An arginine in a loop near the N terminus marks the binding site on the target, a phosphoesterase from Bacillota. The surrounding surface consists mostly of loops and is rich in basic side chains, and the design set against it is a 94-residue minibinder. All structures and mutational effects described here come from computation, and none has been measured experimentally.

Target sequence: MKIGIVSDTHMPARAKALPQALISGLKGVDFILHAGDWVSPDVAAMLERIAPLDGVAGNNDGEDIRRKFGRKKILSFGRYRIGLVHGDGSRKSTEQRALEAFQHEKVDVVIFGHSHVPYKRSHNGILLYNPGSATDKRRQEQYSYGIMELADEVRVQTFYYDSKL

Starting binder sequence: MIEKLAKKAEEIFKKYGVLGALIIDDDEDDNALPNLVTLIFNSLDLSDEDDEKAQEELVKYREEIYKKYGINADIYQIDDITEEEFEKELEELR

Predicted structure:
Amino acid sequence: MKIGIVSDTHMPARAKALPQALISGLKGVDFILHAGDWVSPDVAAMLERIAPLDGVAGNNDGEDIRRKFGRKKILSFGRYRIGLVHGDGSRKSTEQRALEAFQHEKVDVVIFGHSHVPYKRSHNGILLYNPGSATDKRRQEQYSYGIMELADEVRVQTFYYDSKL
Amino acid sequence: MIEKLAKKAEEIFKKYGVLGALIIDDDEDDNALPNLVTLIFNSLDLSDEDDEKAQEELVKYREEIYKKYGINADIYQIDDITEEEFEKELEELR
Repeated sequence: MKIGIVSDTHMPARAKALPQALISGLKGVDFILHAGDWVSPDVAAMLERIAPLDGVAGNNDGEDIRRKFGRKKILSFGRYRIGLVHGDGSRKSTEQRALEAFQHEKVDVVIFGHSHVPYKRSHNGILLYNPGSATDKRRQEQYSYGIMELADEVRVQTFYYDSKL
Repeated sequence: MIEKLAKKAEEIFKKYGVLGALIIDDDEDDNALPNLVTLIFNSLDLSDEDDEKAQEELVKYREEIYKKYGINADIYQIDDITEEEFEKELEELR
């Protein structure tokens, strides 16, 4: 099973349309996860043309997105449990906040966003992953998204591109 | 018009005791909006409750800016640097 992982699209301000590299990279995935800061509800419709999706709201999202997706969830794909949260908050690092959001839950993967910084590390058997931003790289050299494969094990790869045209 | 938007942004930042500004962020990519109005602020030292309240008010303000002027503004929350480092970054953007 292939899952596309996208975050922090900040649309339409940061991009009027999905980048071509993102559309091409997501072709053929079975599902899409969005880790928050969509901004326009139209982003969900754009991504749904590629595959079924779910996600969470980020700190920049309005009430419609918050109501539709919520702020935190756990998704089950076969035997795998995937925690999904934006990771916004205060005082701690984004990755610490994301990990702590599921500290009393059994999850195999925690997916988060917010920092716009790609991140992939294992913490006590939990894969903690941020795809970066598809449209707002900030201090990063490139835009990014993820592809996660669920088979006998979990594998995730970050893909990078220079143009959001 | 930008001066009025910046003045109201400053009132919101002051209300929550955050260091922030309204800036014009020149995104280098053609797919972004030109002369992007951006509400940038540092939230490192906020409580979770104040951070959430500040974000909710800024989101409402972005919606108000769109409704009144047709401008799709962005919100840039920085929560991983000190206020001193944030002030340096603001000077570089201005």

In the starting complex this arginine, target R14, forms salt bridges with binder D25, D27 and D74. The binder loop spanning positions 27 to 33 lies along target A13 to A17 and K164, while the binder's second helix and third strand meet target N59 and N60. Each step mutates the parent, meaning the best design so far.

Step 1 introduces D29E, which is predicted to be neutral. The longer acid gives up packing and a backbone hydrogen bond at target K164 and bonds to target Y143 instead, while binder D30 settles against target L165. The exchange appears even, and the parent is kept.

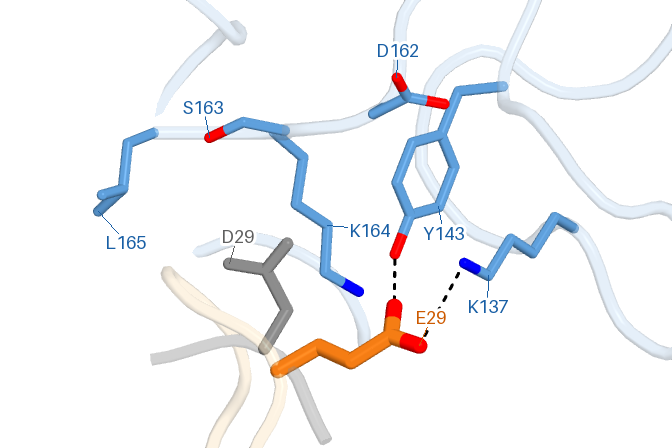
Binder D29E near target Y143 and K164, with the old side chain in gray, the new one in orange and target residues in blue. Each close-up shows one of several predicted models, with close polar atoms joined by dashes; the description keeps to bonds found in a majority of the models.

Step 2 combines N31D, L36K, D48E and V59E, and the set is predicted to be deleterious. Binder K36 still lies against target A13 and R14 but brings a positive charge next to the arginine, and binder E59 loses the valine's packing on target N60. Binder D31 leaves target K164, binder E48 trades hydrogen bonds with target S90 for a salt bridge to target R91, and the pose shifts. Charging the two hydrophobic positions is a plausible cause, although no mutation is isolated.

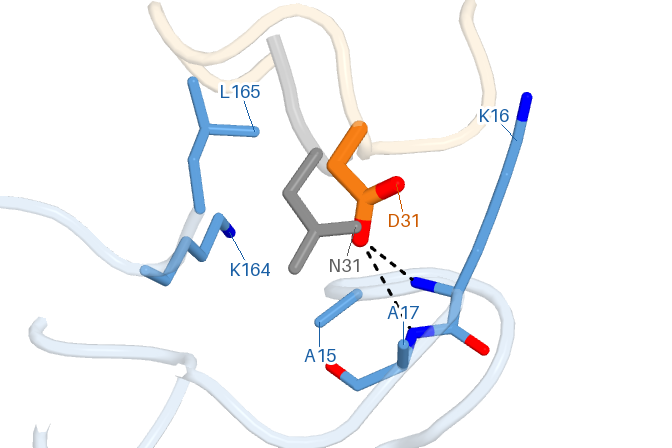
Binder N31D beside target A15, K16, A17, K164 and L165.

In step 3, Q55L in the second helix has a neutral predicted effect. Leucine rests against target N59 as glutamine does, suggesting that the glutamine amide adds little here. The parent is unchanged.

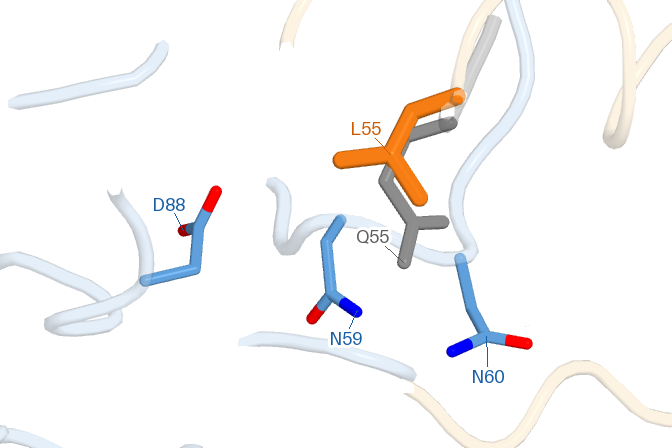
Binder Q55L with target N59, N60 and D88.

Step 4 makes L46D, E56Q, I75Q and Q77L, together predicted to be strongly deleterious. In the parent, these positions engage target S90, R66, N60 and N59, respectively. The variant cannot be placed reliably on the target, so its contacts are unknown. Removing a salt-bridging charge, a hydrophobic side chain and a hydrogen-bonding amide at once may be too much, but their shares cannot be separated.

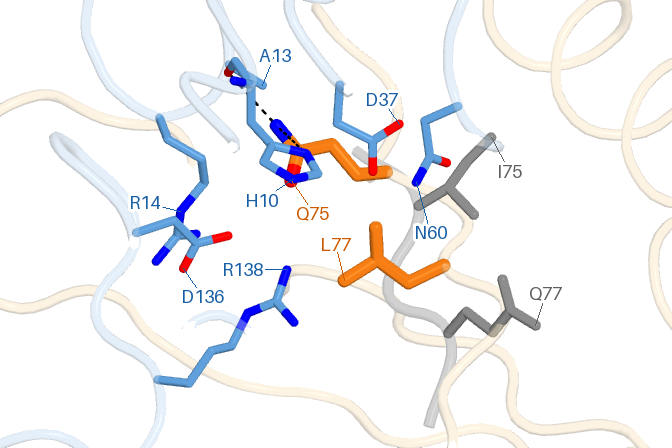
Binder I75Q and Q77L, with target residues including H10, R14, N60 and R138.

Step 5 tests D74W in the third strand, and the prediction is strongly deleterious. The aspartate hydrogen-bonds to target H10 and pairs with target R14, despite lying near the like charge of target D136. Tryptophan touches these residues and target R138 but makes none of the polar interactions. The site therefore seems to need a small, charged acceptor, for which aromatic surface is a poor substitute.

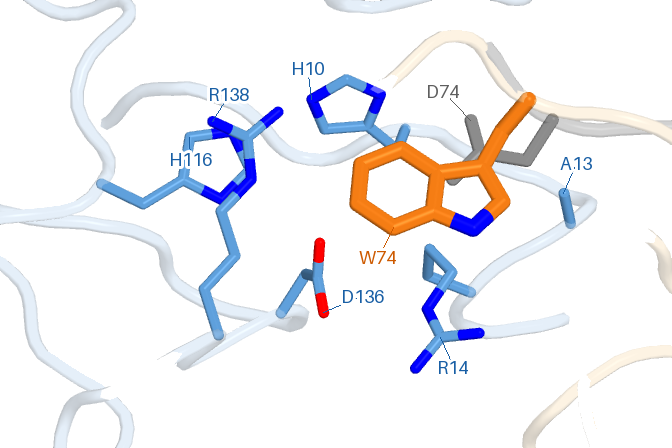
Binder D74W among target H10, A13, R14, D136 and R138.

For step 6, the combination of D29E, N31D, L36V and I78P is predicted to be neutral. Binder E29 gains a salt bridge to target K137, whereas binder D31 loses the hydrogen bonds to the target backbone and the shorter V36 reaches target A13 but not R14. Binder position 78 makes no lasting contact in either form. Elsewhere, binder E52 pairs with target R66 while binder D48, Q77 and D79 lose hydrogen bonds. Gains and losses apparently cancel, and the set is not retained.

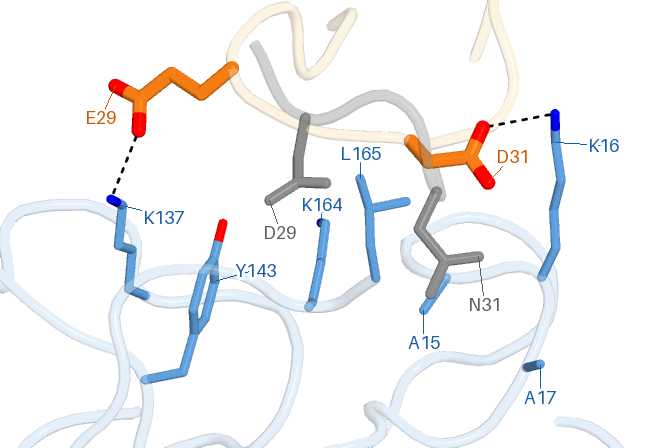
Binder N31D and D29E near target K16, K137, K164 and L165.

Step 7 introduces N31Y, with a neutral predicted outcome. Tyrosine abandons the asparagine's contacts with target A15 to A17 and lies against target K164 and L165. Binder D27 and A32 also let go of target R14. That these losses carry no evident cost suggests that this binder loop has more than one acceptable arrangement.

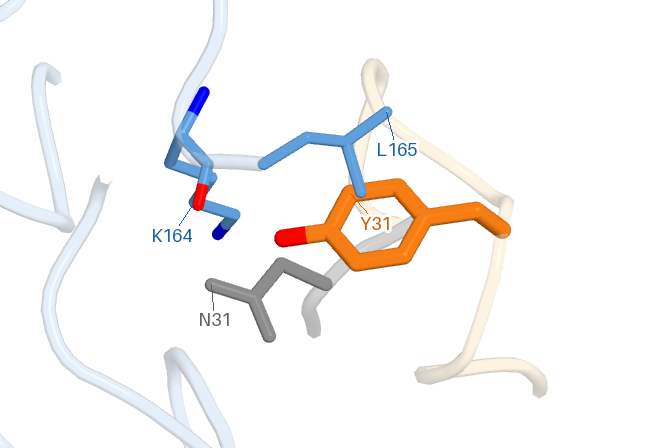
Binder N31Y with target K164 and L165, the parent superimposed on the new pose.

Step 8, Q55Y, is predicted to be deleterious. Tyrosine packs against and hydrogen-bonds to both N59 and N60 of the target, but binder V59 and I75 lose their packing on N60. The large ring probably makes its own contacts at the expense of its neighbors.

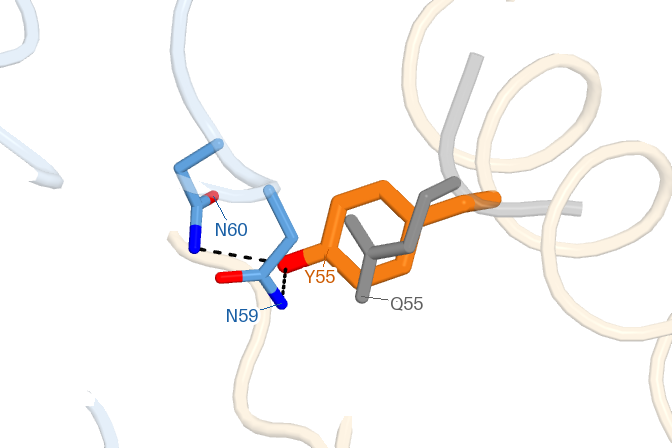
Binder Q55Y beside target N59 and N60.

In step 9, N31M is predicted to be neutral. Methionine keeps the main-chain hydrogen bond with target K16 and replaces the amide's bonds with packing against target A17, K164 and L165. Nonpolar contact seems to serve about equally well, and the starting design remains the parent.

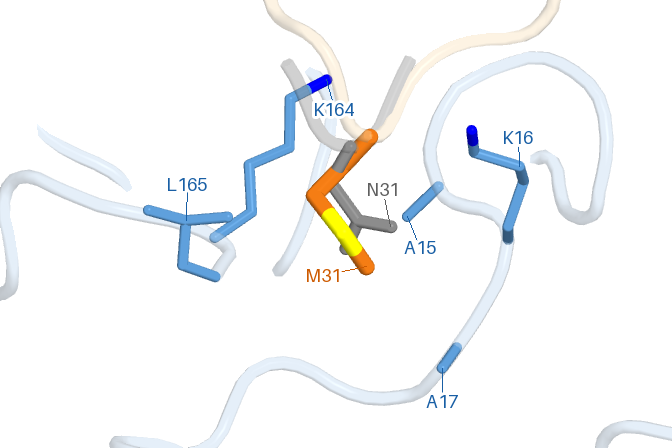
Binder N31M among target K16, A17, K164 and L165.

Step 10 brings together D25A, E28F, D29L and D74N, with a strongly deleterious predicted effect. No dependable model of the complex emerges. Every mutation removes a negative charge from a binder facing a basic surface, and in the parent D25 and D74 both pair with target R14. Lost charge complementarity is a reasonable inference, though it cannot be assigned to one position.

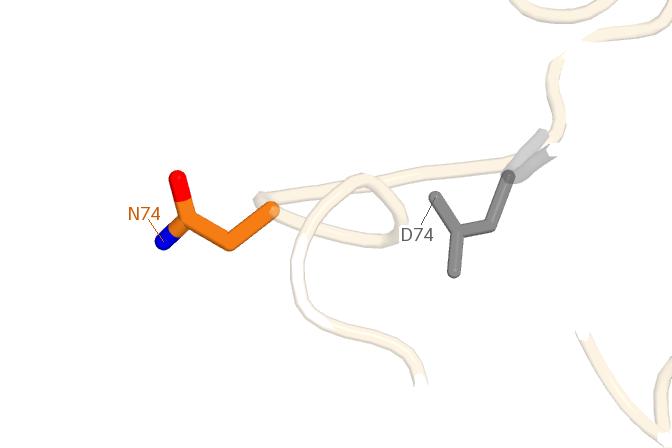
Binder D74N, with the parent superimposed on the new pose and no target residues drawn.

Step 11 tests Q55N, which is predicted to be beneficial. Asparagine, one methylene shorter than glutamine, keeps the packing on target N59 and adds a hydrogen bond to it, although the backbone of binder I75 loses its bond to target N60. Leucine offers only packing here, and tyrosine hydrogen-bonds but disrupts neighboring packing, so the advantage probably lies in bonding from a compact side chain. This variant becomes the parent.

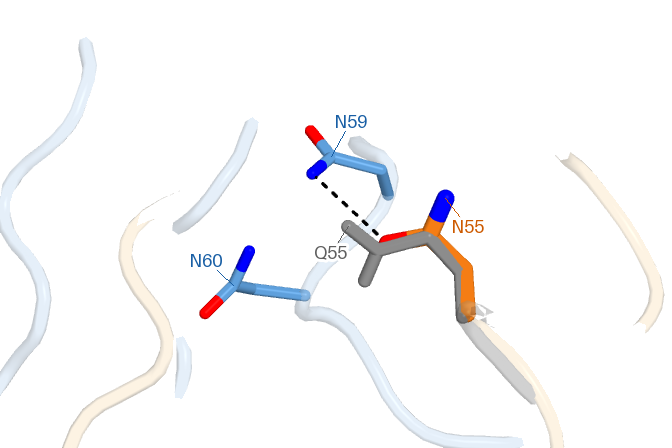
Binder Q55N beside target N59 and N60.

Step 12 applies L36A, L46A, D48S and E56A, and the predicted result is deleterious. Binder A36 no longer reaches target A13 or R14, and binder A56 cannot pair with target R66. Binder positions 46 and 48 lose their hydrogen bonds to target S90 and only graze that loop. New hydrogen bonds elsewhere, including one from binder T38 to target R14, apparently fail to make up for the shortened side chains.

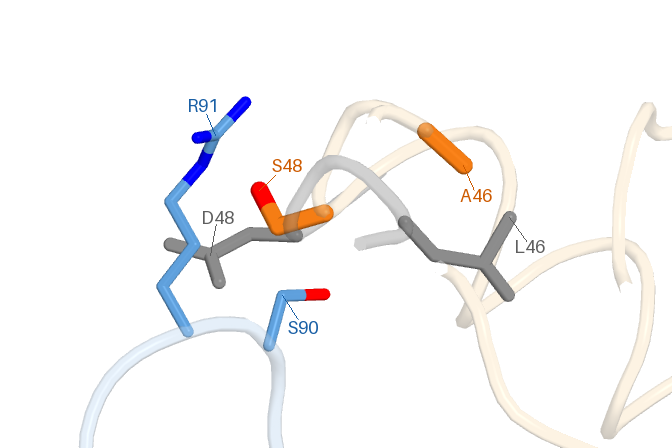
Binder D48S and L46A near target S90 and R91.

In step 13, F13A, R62M, Q77Y and D79W are jointly predicted to be strongly deleterious. Binder M62 loses the arginine's packing on target V39 and its hydrogen bond to the backbone of target N60. The aromatic residues at binder positions 77 and 79 offer only packing in place of hydrogen bonds to target N59 and H114 and a salt bridge to target R97. Loss of these polar interactions may explain the result. Binder F13 has no stable target contact, so any effect of its truncation is presumably indirect, perhaps through the fold.

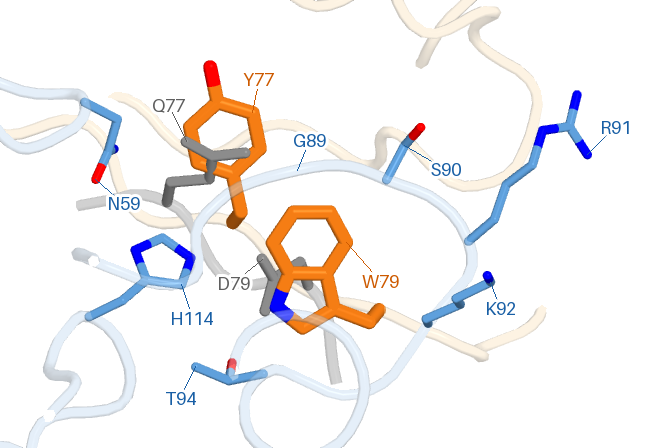
Binder D79W and Q77Y, with target residues including N59, G89, S90 and H114.

Step 14 comprises D27Y, S47H, I75S and D79S and is predicted to be deleterious. Binder Y27 packs against and hydrogen-bonds to target R14 but forfeits the salt bridges to it and to target K164. Binder S79 bonds to the backbone of target G89 instead of engaging target R97 and H114, and binder S75 merely brushes target N60. A new hydrogen bond from binder H47 to target R91 seems insufficient to offset the lost ion pairs and packing.

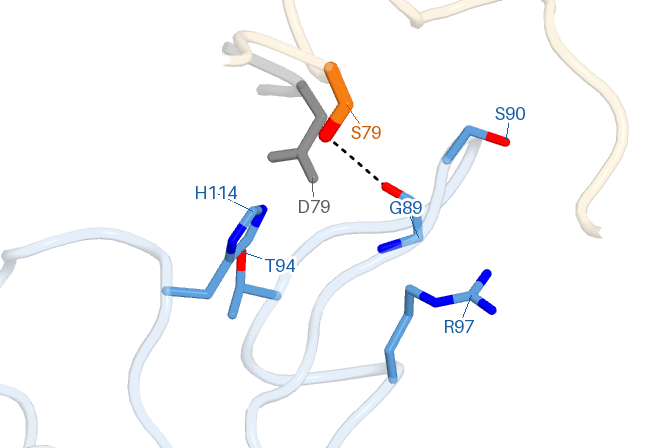
Binder D79S near target G89, S90, R97 and H114.

Step 15 repeats D29E, now on the parent carrying N55, and the prediction is again neutral. Glutamate stays against target K164, adds a hydrogen bond to its backbone and reaches target Y143. These peripheral contacts bring no evident advantage, and the mutation is not kept.

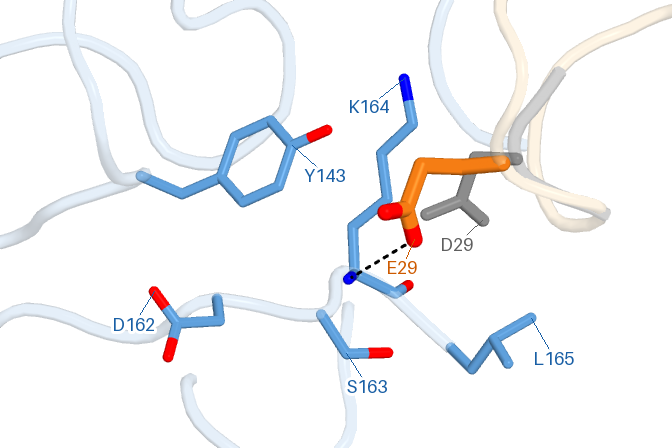
Binder D29E with target Y143 and D162 to L165.

Step 16 makes D25Y in the first strand, a mutation predicted to be beneficial. The salt bridge to target R14 becomes a hydrogen bond, which does not by itself explain the gain. One possibility is that binder D27 and D74 already balance the arginine's charge, so that a neutral partner eases crowding among the acids. Y25 joins N55 in the parent.

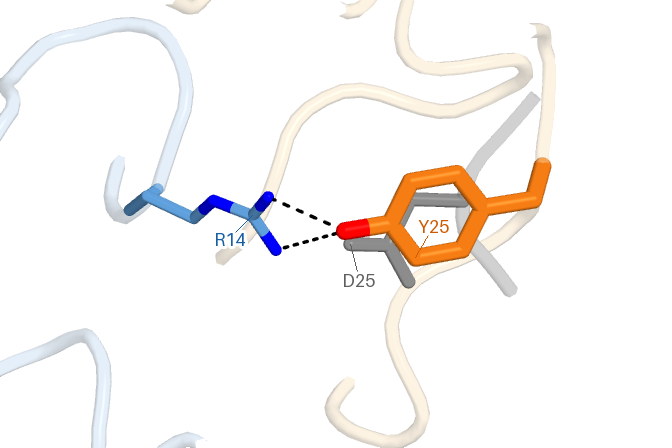
Binder D25Y beside target R14.

Step 17 combines D48E, E56R, Y76E and E92A, with a beneficial predicted effect. Binder E76 preserves the tyrosine's packing on target R138 and adds salt bridges to both R138 and R14 of the target. Binder R56 places a like charge near target R66, which now pairs with binder E52. Binder E48 loses the hydrogen bonds to target S90, binder N55 loses its packing on target N59, and binder position 92 remains without a stable contact. The new ion pairs of E76 are the most plausible source of the gain, but no variant isolates them. All four mutations are carried forward.

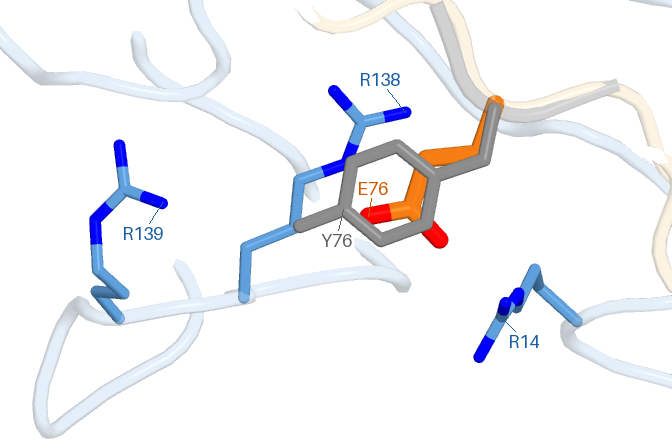
Binder Y76E with target R14, R138 and R139.

The best design overall is the product of step 17, carrying D25Y, D48E, Q55N, E56R, Y76E and E92A. It is predicted to be far better than the starting design, and its interface is modelled with confidence.

Final binder sequence: MIEKLAKKAEEIFKKYGVLGALIIYDDEDDNALPNLVTLIFNSLDLSEEDDEKANRELVKYREEIYKKYGINADIEQIDDITEEEFEKELEALR

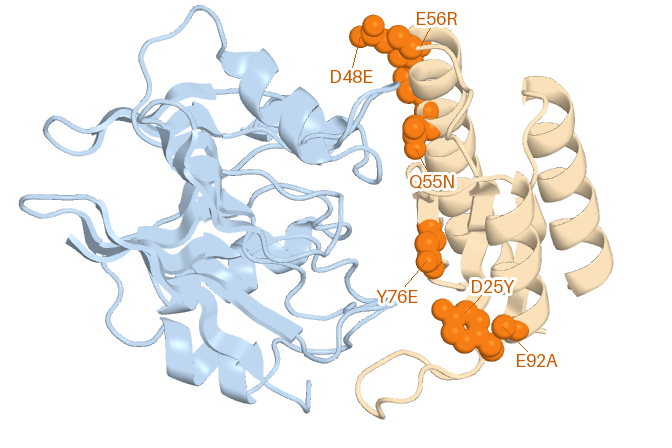
The final complex, with the target in pale blue, the binder in pale orange and side chains that differ from the start as orange spheres.

The predictions favor a binder that surrounds target R14 with well-placed acids and hydrogen-bonding groups. The clearest preference is for aspartate at binder position 74, where it also engages target H10. Tyrosine is preferred to aspartate at binder position 25, and the best design supplies further charge from D27 and from E76, which spans target R14 and R138. Opposite target N59, binder position 55 favors a compact amide. Evidence from combined mutations, which is less direct, supports keeping hydrophobic binder L36 against target A13 and R14, and binder V59 and I75 against target N60. It likewise supports polar binder R62 and Q77, and an acid at binder position 79 facing target R97 and H114. Binder loop positions 29 and 31 are comparatively permissive.

The predictions disfavor tryptophan at binder position 74 and tyrosine at 55, where bulk appears to cost more than the added contact returns. They also disfavor sets of mutations that strip several acids from the binder, shorten or charge its hydrophobic contact residues, or replace the polar side chains at 77 and 79 with aromatic rings.